Side-chain replacements in an antibody against a DUF2190 family protein

The target is a DUF2190 family protein from Pseudomonadaceae: MKTFIQNGDVITVPAPAGGTVSGKLYKVGAIVGVAATSEAAGDPVALKTTGVFELTKTSAQAWAVGDLAYMNPASGILSNASATGLVLVGAVTEVAANPSAVGRVRLNGVSAPAAAS

The starting antibody Fv, with its heavy chain (HC) and light chain (LC) each numbered sequentially: VH: EVQLVESGAEVKKPGASVKVSCKASGYTFTKHAIHWVRQAPGQRLEWMGWISISNDKRKYSQKFQDRVTITRDTSASTAYMELSSLRSEDTAIYYCAREELIVSTDPDGDNRILILYWGQGTLVTVSS VL: QSALTQPASVSGSPGQSITISCTGTSSDIGGYGYVSWFQQHPGKAPKLMLYDVSKRPSGVSSRFSGSKSGNTASLTISGLQAEDEADYYCSSNGRDELYVFGGGTKLTVL

Predicted complex (target, then binder):
Amino acid sequence: MKTFIQNGDVITVPAPAGGTVSGKLYKVGAIVGVAATSEAAGDPVALKTTGVFELTKTSAQAWAVGDLAYMNPASGILSNASATGLVLVGAVTEVAANPSAVGRVRLNGVSAPAAAS
Amino acid sequence: EVQLVESGAEVKKPGASVKVSCKASGYTFTKHAIHWVRQAPGQRLEWMGWISISNDKRKYSQKFQDRVTITRDTSASTAYMELSSLRSEDTAIYYCAREELIVSTDPDGDNRILILYWGQGTLVTVSS
Amino acid sequence: QSALTQPASVSGSPGQSITISCTGTSSDIGGYGYVSWFQQHPGKAPKLMLYDVSKRPSGVSSRFSGSKSGNTASLTISGLQAEDEADYYCSSNGRDELYVFGGGTKLTVL
Repeated sequence: MKTFIQNGDVITVPAPAGGTVSGKLYKVGAIVGVAATSEAAGDPVALKTTGVFELTKTSAQAWAVGDLAYMNPASGILSNASATGLVLVGAVTEVAANPSAVGRVRLNGVSAPAAAS
Repeated sequence: EVQLVESGAEVKKPGASVKVSCKASGYTFTKHAIHWVRQAPGQRLEWMGWISISNDKRKYSQKFQDRVTITRDTSASTAYMELSSLRSEDTAIYYCAREELIVSTDPDGDNRILILYWGQGTLVTVSS
Repeated sequence: QSALTQPASVSGSPGQSITISCTGTSSDIGGYGYVSWFQQHPGKAPKLMLYDVSKRPSGVSSRFSGSKSGNTASLTISGLQAEDEADYYCSSNGRDELYVFGGGTKLTVL
């Protein structure tokens, strides 16, 4: 199969500015995934772009199953409400209380700008 | 400019219901949740509940959950709060207020949820 | 969850500074950092003066400042003016309710 290169669930990219921490969510261009390893900026890092992950959420939000998940690109913190500057990255798979530190999200693998608020 | 305009004052008898409207303008109504907060004369503010306009998700204060219903009409850009089985202690000013999400630019900062914009308040008087 | 505790009243003279306290528990003020302060003139809706303990929304004078230590938050108004005479309410996130409010403090400018 000439056009198949690899399974797209894991994508190797240059680590973003500041490097990566294993288990944290990162955006490189439109690609969004969880870093498999901790790497220095510019070094290769594998991002796991699909799957359900337990990720940092906006603390003062209750989440319901099926909510869209938006990433703050500056912090990696997720929100179930859209606002300017956030990017859509997936959907919530489990209820999370208000307040709570983490929530579970199925990643799309590719980000899109949040609808303007 | 963001505006929330509430319906006019109401006088009700004990046991009746009241439905207060809150018409929003100056923003995309579906993009921000609405809170309801009341204030009895000389008393503190009391949070009653909240509605997500976009997906109709609702949460009520435990004090009010058996008597309050919060709804919205997206075609009219209007939220509603209905309180049933009214008592004299329900005499209060009822406010609607719009939620605001503040997206932090600090890599270490959390996002924040505020009540920033308030309606003018609706006086509901419950007397025999 | 208990309401937040504020003094019933405070007073000051024009040009002075005053401080209003707001005491909660580790389940609200002590556990979250999300203290807000509202000003309410008679017959008017509350106005947000501070959020996140010390941050001012656009259009709020720098005479209004805030701090927190443990379970107690404070609002300080410097350069007191006649129009500052109002009721002041603190709020925090609570465990079972999205907002827990204080009982309010009447500020009198003498």

All structures and binding effects here are computed predictions that experiments would have to confirm.

The first variant is HC D110P, in CDR-H3, where the aspartate hydrogen bonds to the backbone and side chain of target S59. Computed binding goes down sharply, and the antibody has no reliable placement on the target. Proline lacks the carboxylate and restricts the loop's backbone, and either could be responsible. The starting design remains the parent, the best design so far.

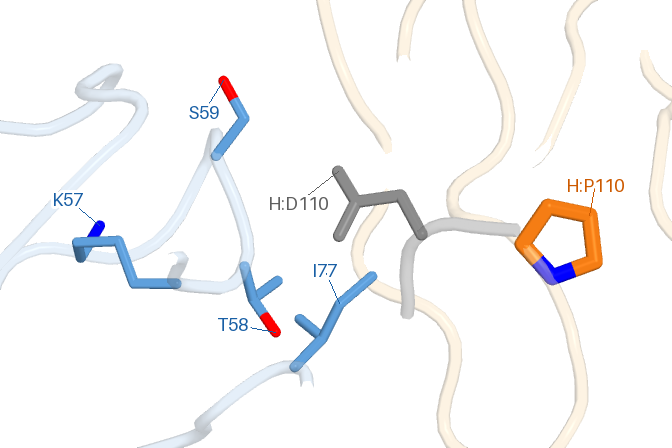
HC D110P near target K57, T58, S59 and I77, with the old side chain in gray, the new one in orange and the target's residues in blue. Here and below, any dashes link polar atoms that lie close in one sampled model; the description keeps to bonds found in a majority of the models.

LC Y34G removes a CDR-L1 tyrosine that only grazes target S59. Computed binding holds about level, and the parent stays. The glycine makes no lasting contact, but nearby LC Y32 now rests against S59, which may make up for the little that is lost.

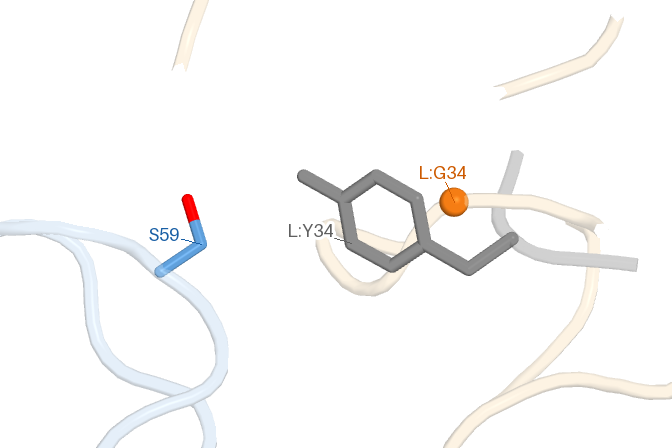
LC Y34G beside target S59.

HC D110W puts tryptophan in place of the aspartate that bonds to target S59. Down goes computed binding, by a wide margin, with no dependable pose. Tryptophan leaves the backbone freer than proline does, so the shared loss of the small, charged hydrogen bond acceptor is the simpler explanation.

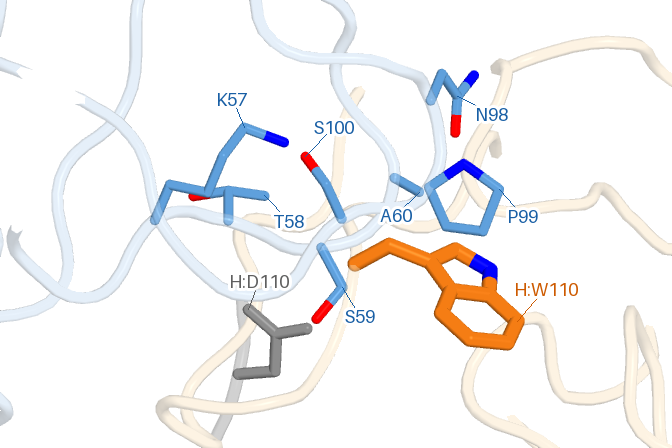
HC D110W overlaid on the parent's pose, near target K57 to A60 and N98 to S100.

HC K57N and HC I113P come together. The lysine, in CDR-H2, lies against target A64, and the isoleucine, in CDR-H3, against target A60 and Q61. Computed binding goes up, and this variant becomes the parent. HC N57 keeps the A64 contact and adds a hydrogen bond to D67, on a target strand. HC P113 keeps A60 but lets go of Q61, and LC Y34 now also packs against A60. A short amide may suit D67 better than a long, mobile lysine, and proline may steady the loop, but neither replacement can be credited alone.

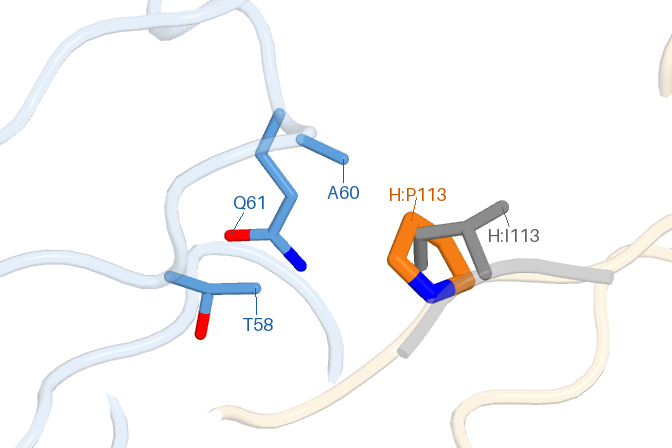
HC I113P with target T58, A60 and Q61.

The next variant pairs HC S104G with HC D110E, both in CDR-H3. The serine has a backbone hydrogen bond to target N72, and the aspartate holds target S59. Computed binding goes down steeply, and no convincing complex forms, so both are dropped. Glutamate keeps the charge but may overreach S59, while glycine could loosen the backbone that meets N72. Their effects cannot be separated.

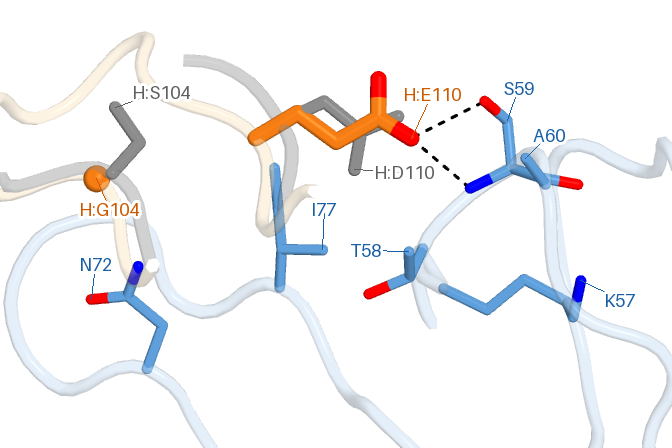
HC D110E and S104G near target K57 to A60, N72 and I77.

HC P107Y and HC G109I also alter CDR-H3, where the proline brushes target A74 and S75 and the glycine brushes target S75 and I77. The result is a large drop in computed binding, with the pose left uncertain. Such light contacts hardly explain it. Proline and glycine often shape turns, so one or both bulky replacements may distort the loop or crowd the target.

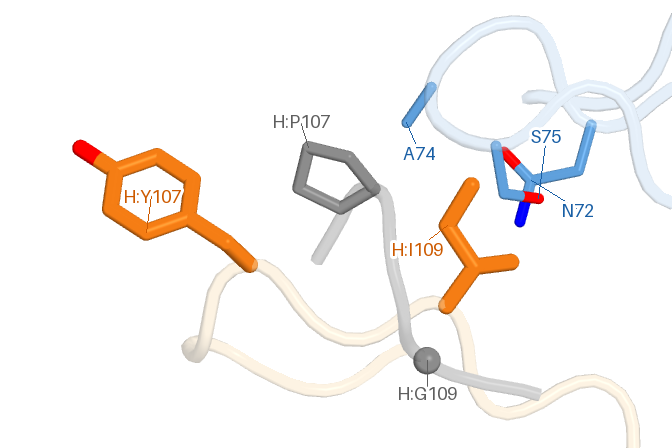
HC G109I and P107Y overlaid on the parent's pose, near target N72, A74 and S75.

HC D110P returns alongside HC N111D. The aspartate bonds to target S59, while the neighboring asparagine hydrogen bonds to target T58 and N72 and also packs against T58. Computed binding goes far down, and the antibody finds no clear placement. Aspartate lacks asparagine's side-chain hydrogen bond donor, but D110P was very damaging by itself, so this says little about N111D.

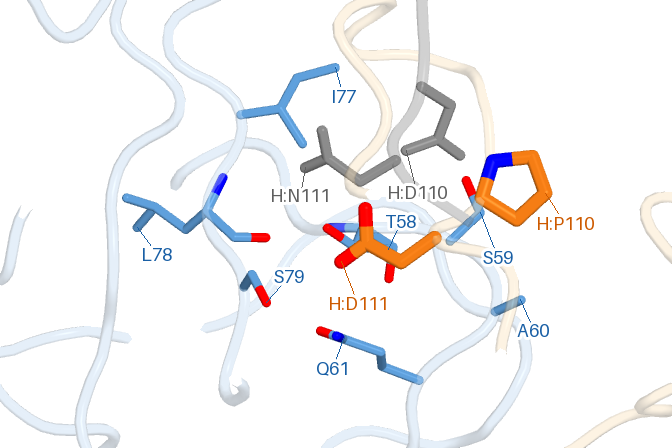
HC N111D and D110P overlaid on the parent's pose, near target T58 to Q61 and I77 to S79.

In CDR-L3, LC L98T shortens a leucine that rests on target N98. This sends computed binding down a long way. The threonine has no stable contact and the antibody shifts, parting HC L101 from target A81 and LC Y32 from target P99. The leucine's reach and shape probably help set the angle of the whole Fv, so it is kept.

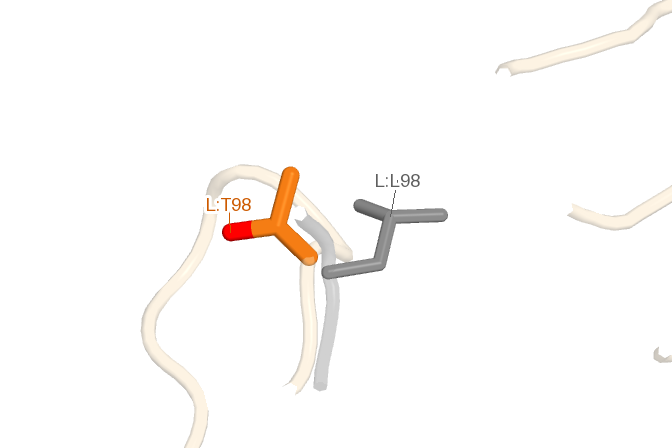
LC L98T with the parent overlaid on the variant's pose, and no target residue near enough to show.

HC N111L swaps the asparagine that bonds to target T58 and N72 for a hydrocarbon of similar size. Computed binding goes down heavily, leaving no trustworthy pose. Leucine could fill much the same space, but its side chain cannot hydrogen bond, which suggests that this spot needs the polar amide.

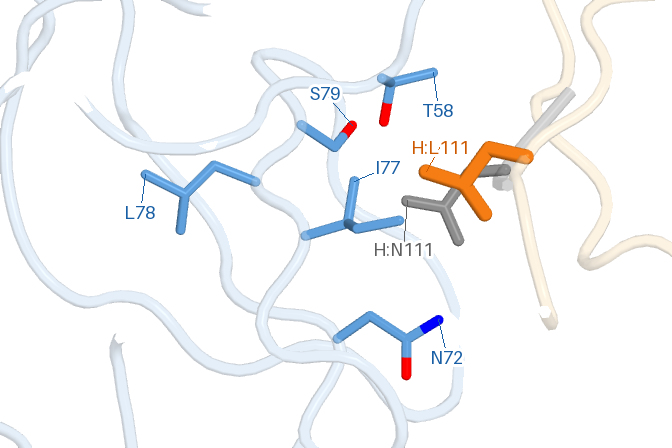
HC N111L overlaid on the parent's pose, near target T58, N72 and I77 to S79.

HC S54H changes a CDR-H2 serine with no regular target contact, and HC P107S changes the proline that skims target A74 and S75. Computed binding is essentially unchanged, and neither is carried forward. The histidine packs against target L68, while the new serine skims the same residues as the proline. An added contact need not bring a gain, and in this pairing at least, proline is dispensable at HC 107.

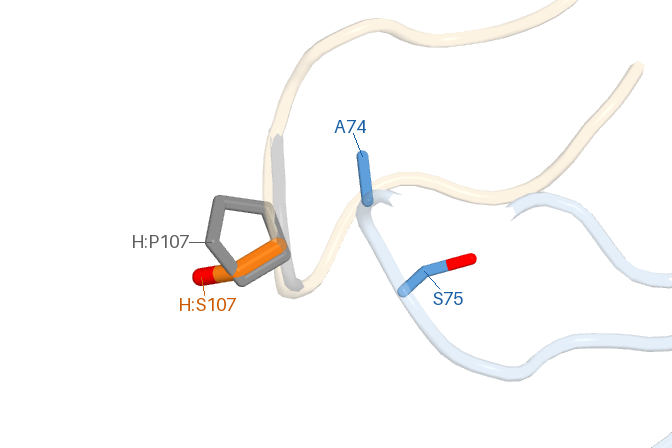
HC P107S beside target A74 and S75.

HC L101D replaces a CDR-H3 leucine that sits against target A81 and A83. Computed binding goes down by a large amount, and the complex has no settled arrangement. Alanine side chains offer only methyl groups, so a carboxylate here would likely give up water without finding a partner.

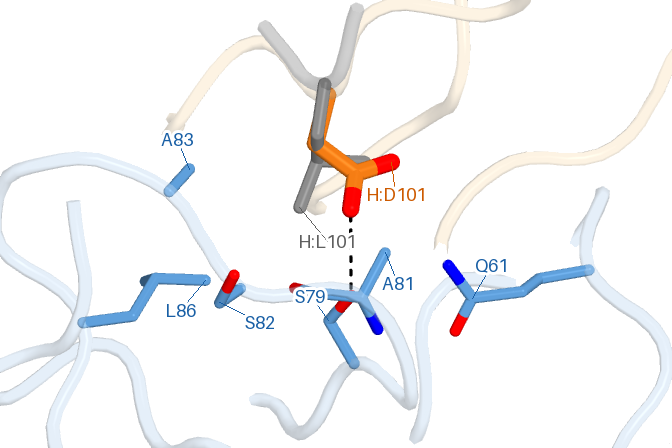
HC L101D near target Q61, S79, A81 to A83 and L86.

HC L101Q and LC L98I change the leucine on target A81 and A83 and the leucine on target N98. Computed binding again goes far down, without a credible pose. Glutamine is neutral but still polar for an alanine patch, and isoleucine, like threonine, branches close to the backbone. Both fit the earlier losses at these positions, though either could be the cause.

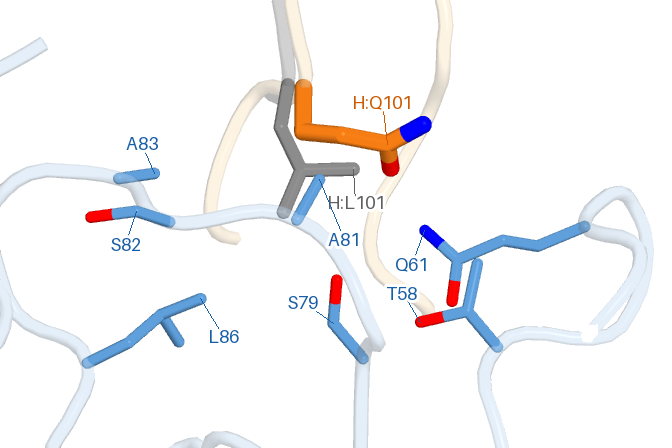
HC L101Q near target T58, Q61, S79, A81 to A83 and L86.

HC S52N lengthens a CDR-H2 serine that has no consistent contact with the target. With it, computed binding goes up, making this variant the new parent. The asparagine reaches target D67 and N80, though only lightly. An amide suits those polar neighbors and may help organize the loop around D67, but contacts this faint do not fully explain the gain.

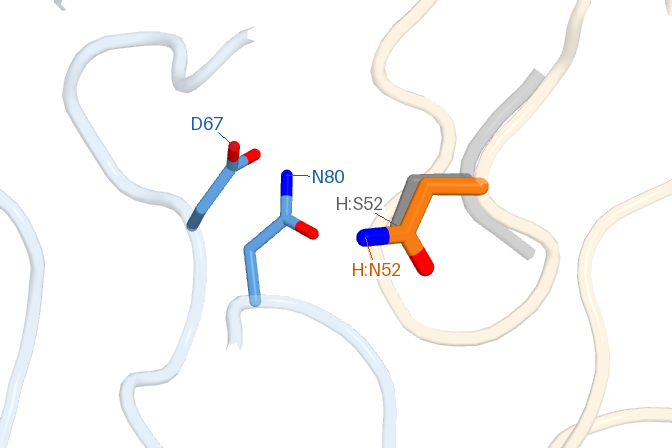
HC S52N with target D67 and N80.

HC D110N turns the carboxylate that bonds to target S59 into an amide of nearly the same shape. Computed binding goes down drastically, and no firm pose emerges. With size preserved, the likely loss is the negative charge or the second accepting oxygen. Taken with the other replacements here, this points to a need for aspartate itself.

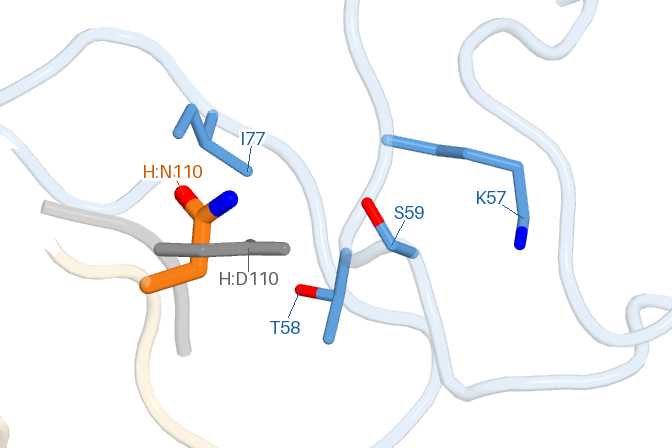
HC D110N overlaid on the parent's pose, near target K57, T58, S59 and I77.

HC P113K and LC Y32R replace the proline against target A60 and the CDR-L1 tyrosine against target P99. There is a deep fall in computed binding, and the antibody's position becomes unreliable. Both put long, positive side chains where rings met nonpolar target residues. That is a plausible mismatch, although the share of each is unknown.

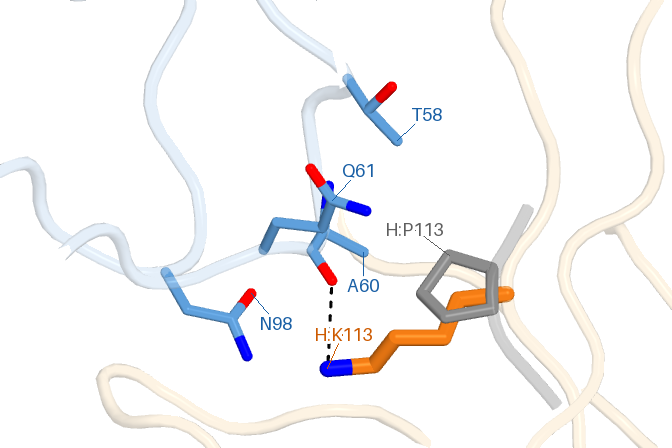
HC P113K near target T58, A60, Q61 and N98.

HC W50R changes a CDR-H2 tryptophan with no persistent target contact, and LC Y34F removes the hydroxyl from a tyrosine now resting on target A60 and P99. Computed binding barely moves, and the parent stays. The arginine makes no steady contact either, while the phenylalanine covers A60 and P99 and also meets S59. The ring seems able to do this packing without its hydroxyl.

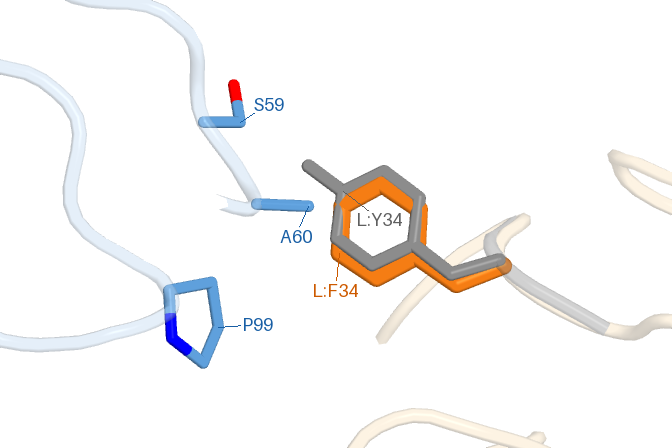
LC Y34F with target S59, A60 and P99.

The best design overall carries HC S52N, K57N and I113P. Its computed binding is far above that of the start, and its interface is predicted with moderate confidence: VH: EVQLVESGAEVKKPGASVKVSCKASGYTFTKHAIHWVRQAPGQRLEWMGWINISNDNRKYSQKFQDRVTITRDTSASTAYMELSSLRSEDTAIYYCAREELIVSTDPDGDNRPLILYWGQGTLVTVSS VL: QSALTQPASVSGSPGQSITISCTGTSSDIGGYGYVSWFQQHPGKAPKLMLYDVSKRPSGVSSRFSGSKSGNTASLTISGLQAEDEADYYCSSNGRDELYVFGGGTKLTVL

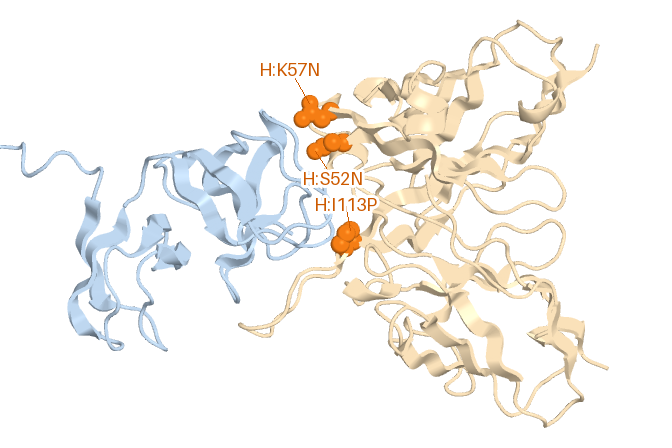
The final complex, with the target in pale blue, the antibody in pale orange and the side chains that differ from the start as orange spheres.

Against this target, the predictions favor a CDR-H3 with precise polar contacts next to nonpolar packing. They call for aspartate at HC 110 for target S59, asparagine at HC 111 for target T58 and N72, and leucine at HC 101 for target A81 and A83. The backbone of HC S104 also bonds to N72, HC V103 lies on target L86, and HC P113 on target A60, though none of these was varied alone.

Around target D67, the predictions favor short amides in CDR-H2. In the final model, HC N55 and N57 hydrogen bond to it, with HC N52 close by. HC K31, never varied, bonds to the backbone of target S117. On the light chain, leucine is preferred at LC 98 against target N98, where LC N93 adds a hydrogen bond. The rings of LC Y32 and Y34 cover target P99, and Y34 also covers A60. LC 34 appears tolerant, as do HC 50 and 54 in the pairs tried.

The modelled results argue against replacing HC D110, even with a close relative, removing the amide of HC N111, putting a negative charge at HC 101, or shortening LC L98 to threonine. They also disfavor bulky side chains at HC 107 and 109 together, and positive charges at HC 113 and LC 32 together.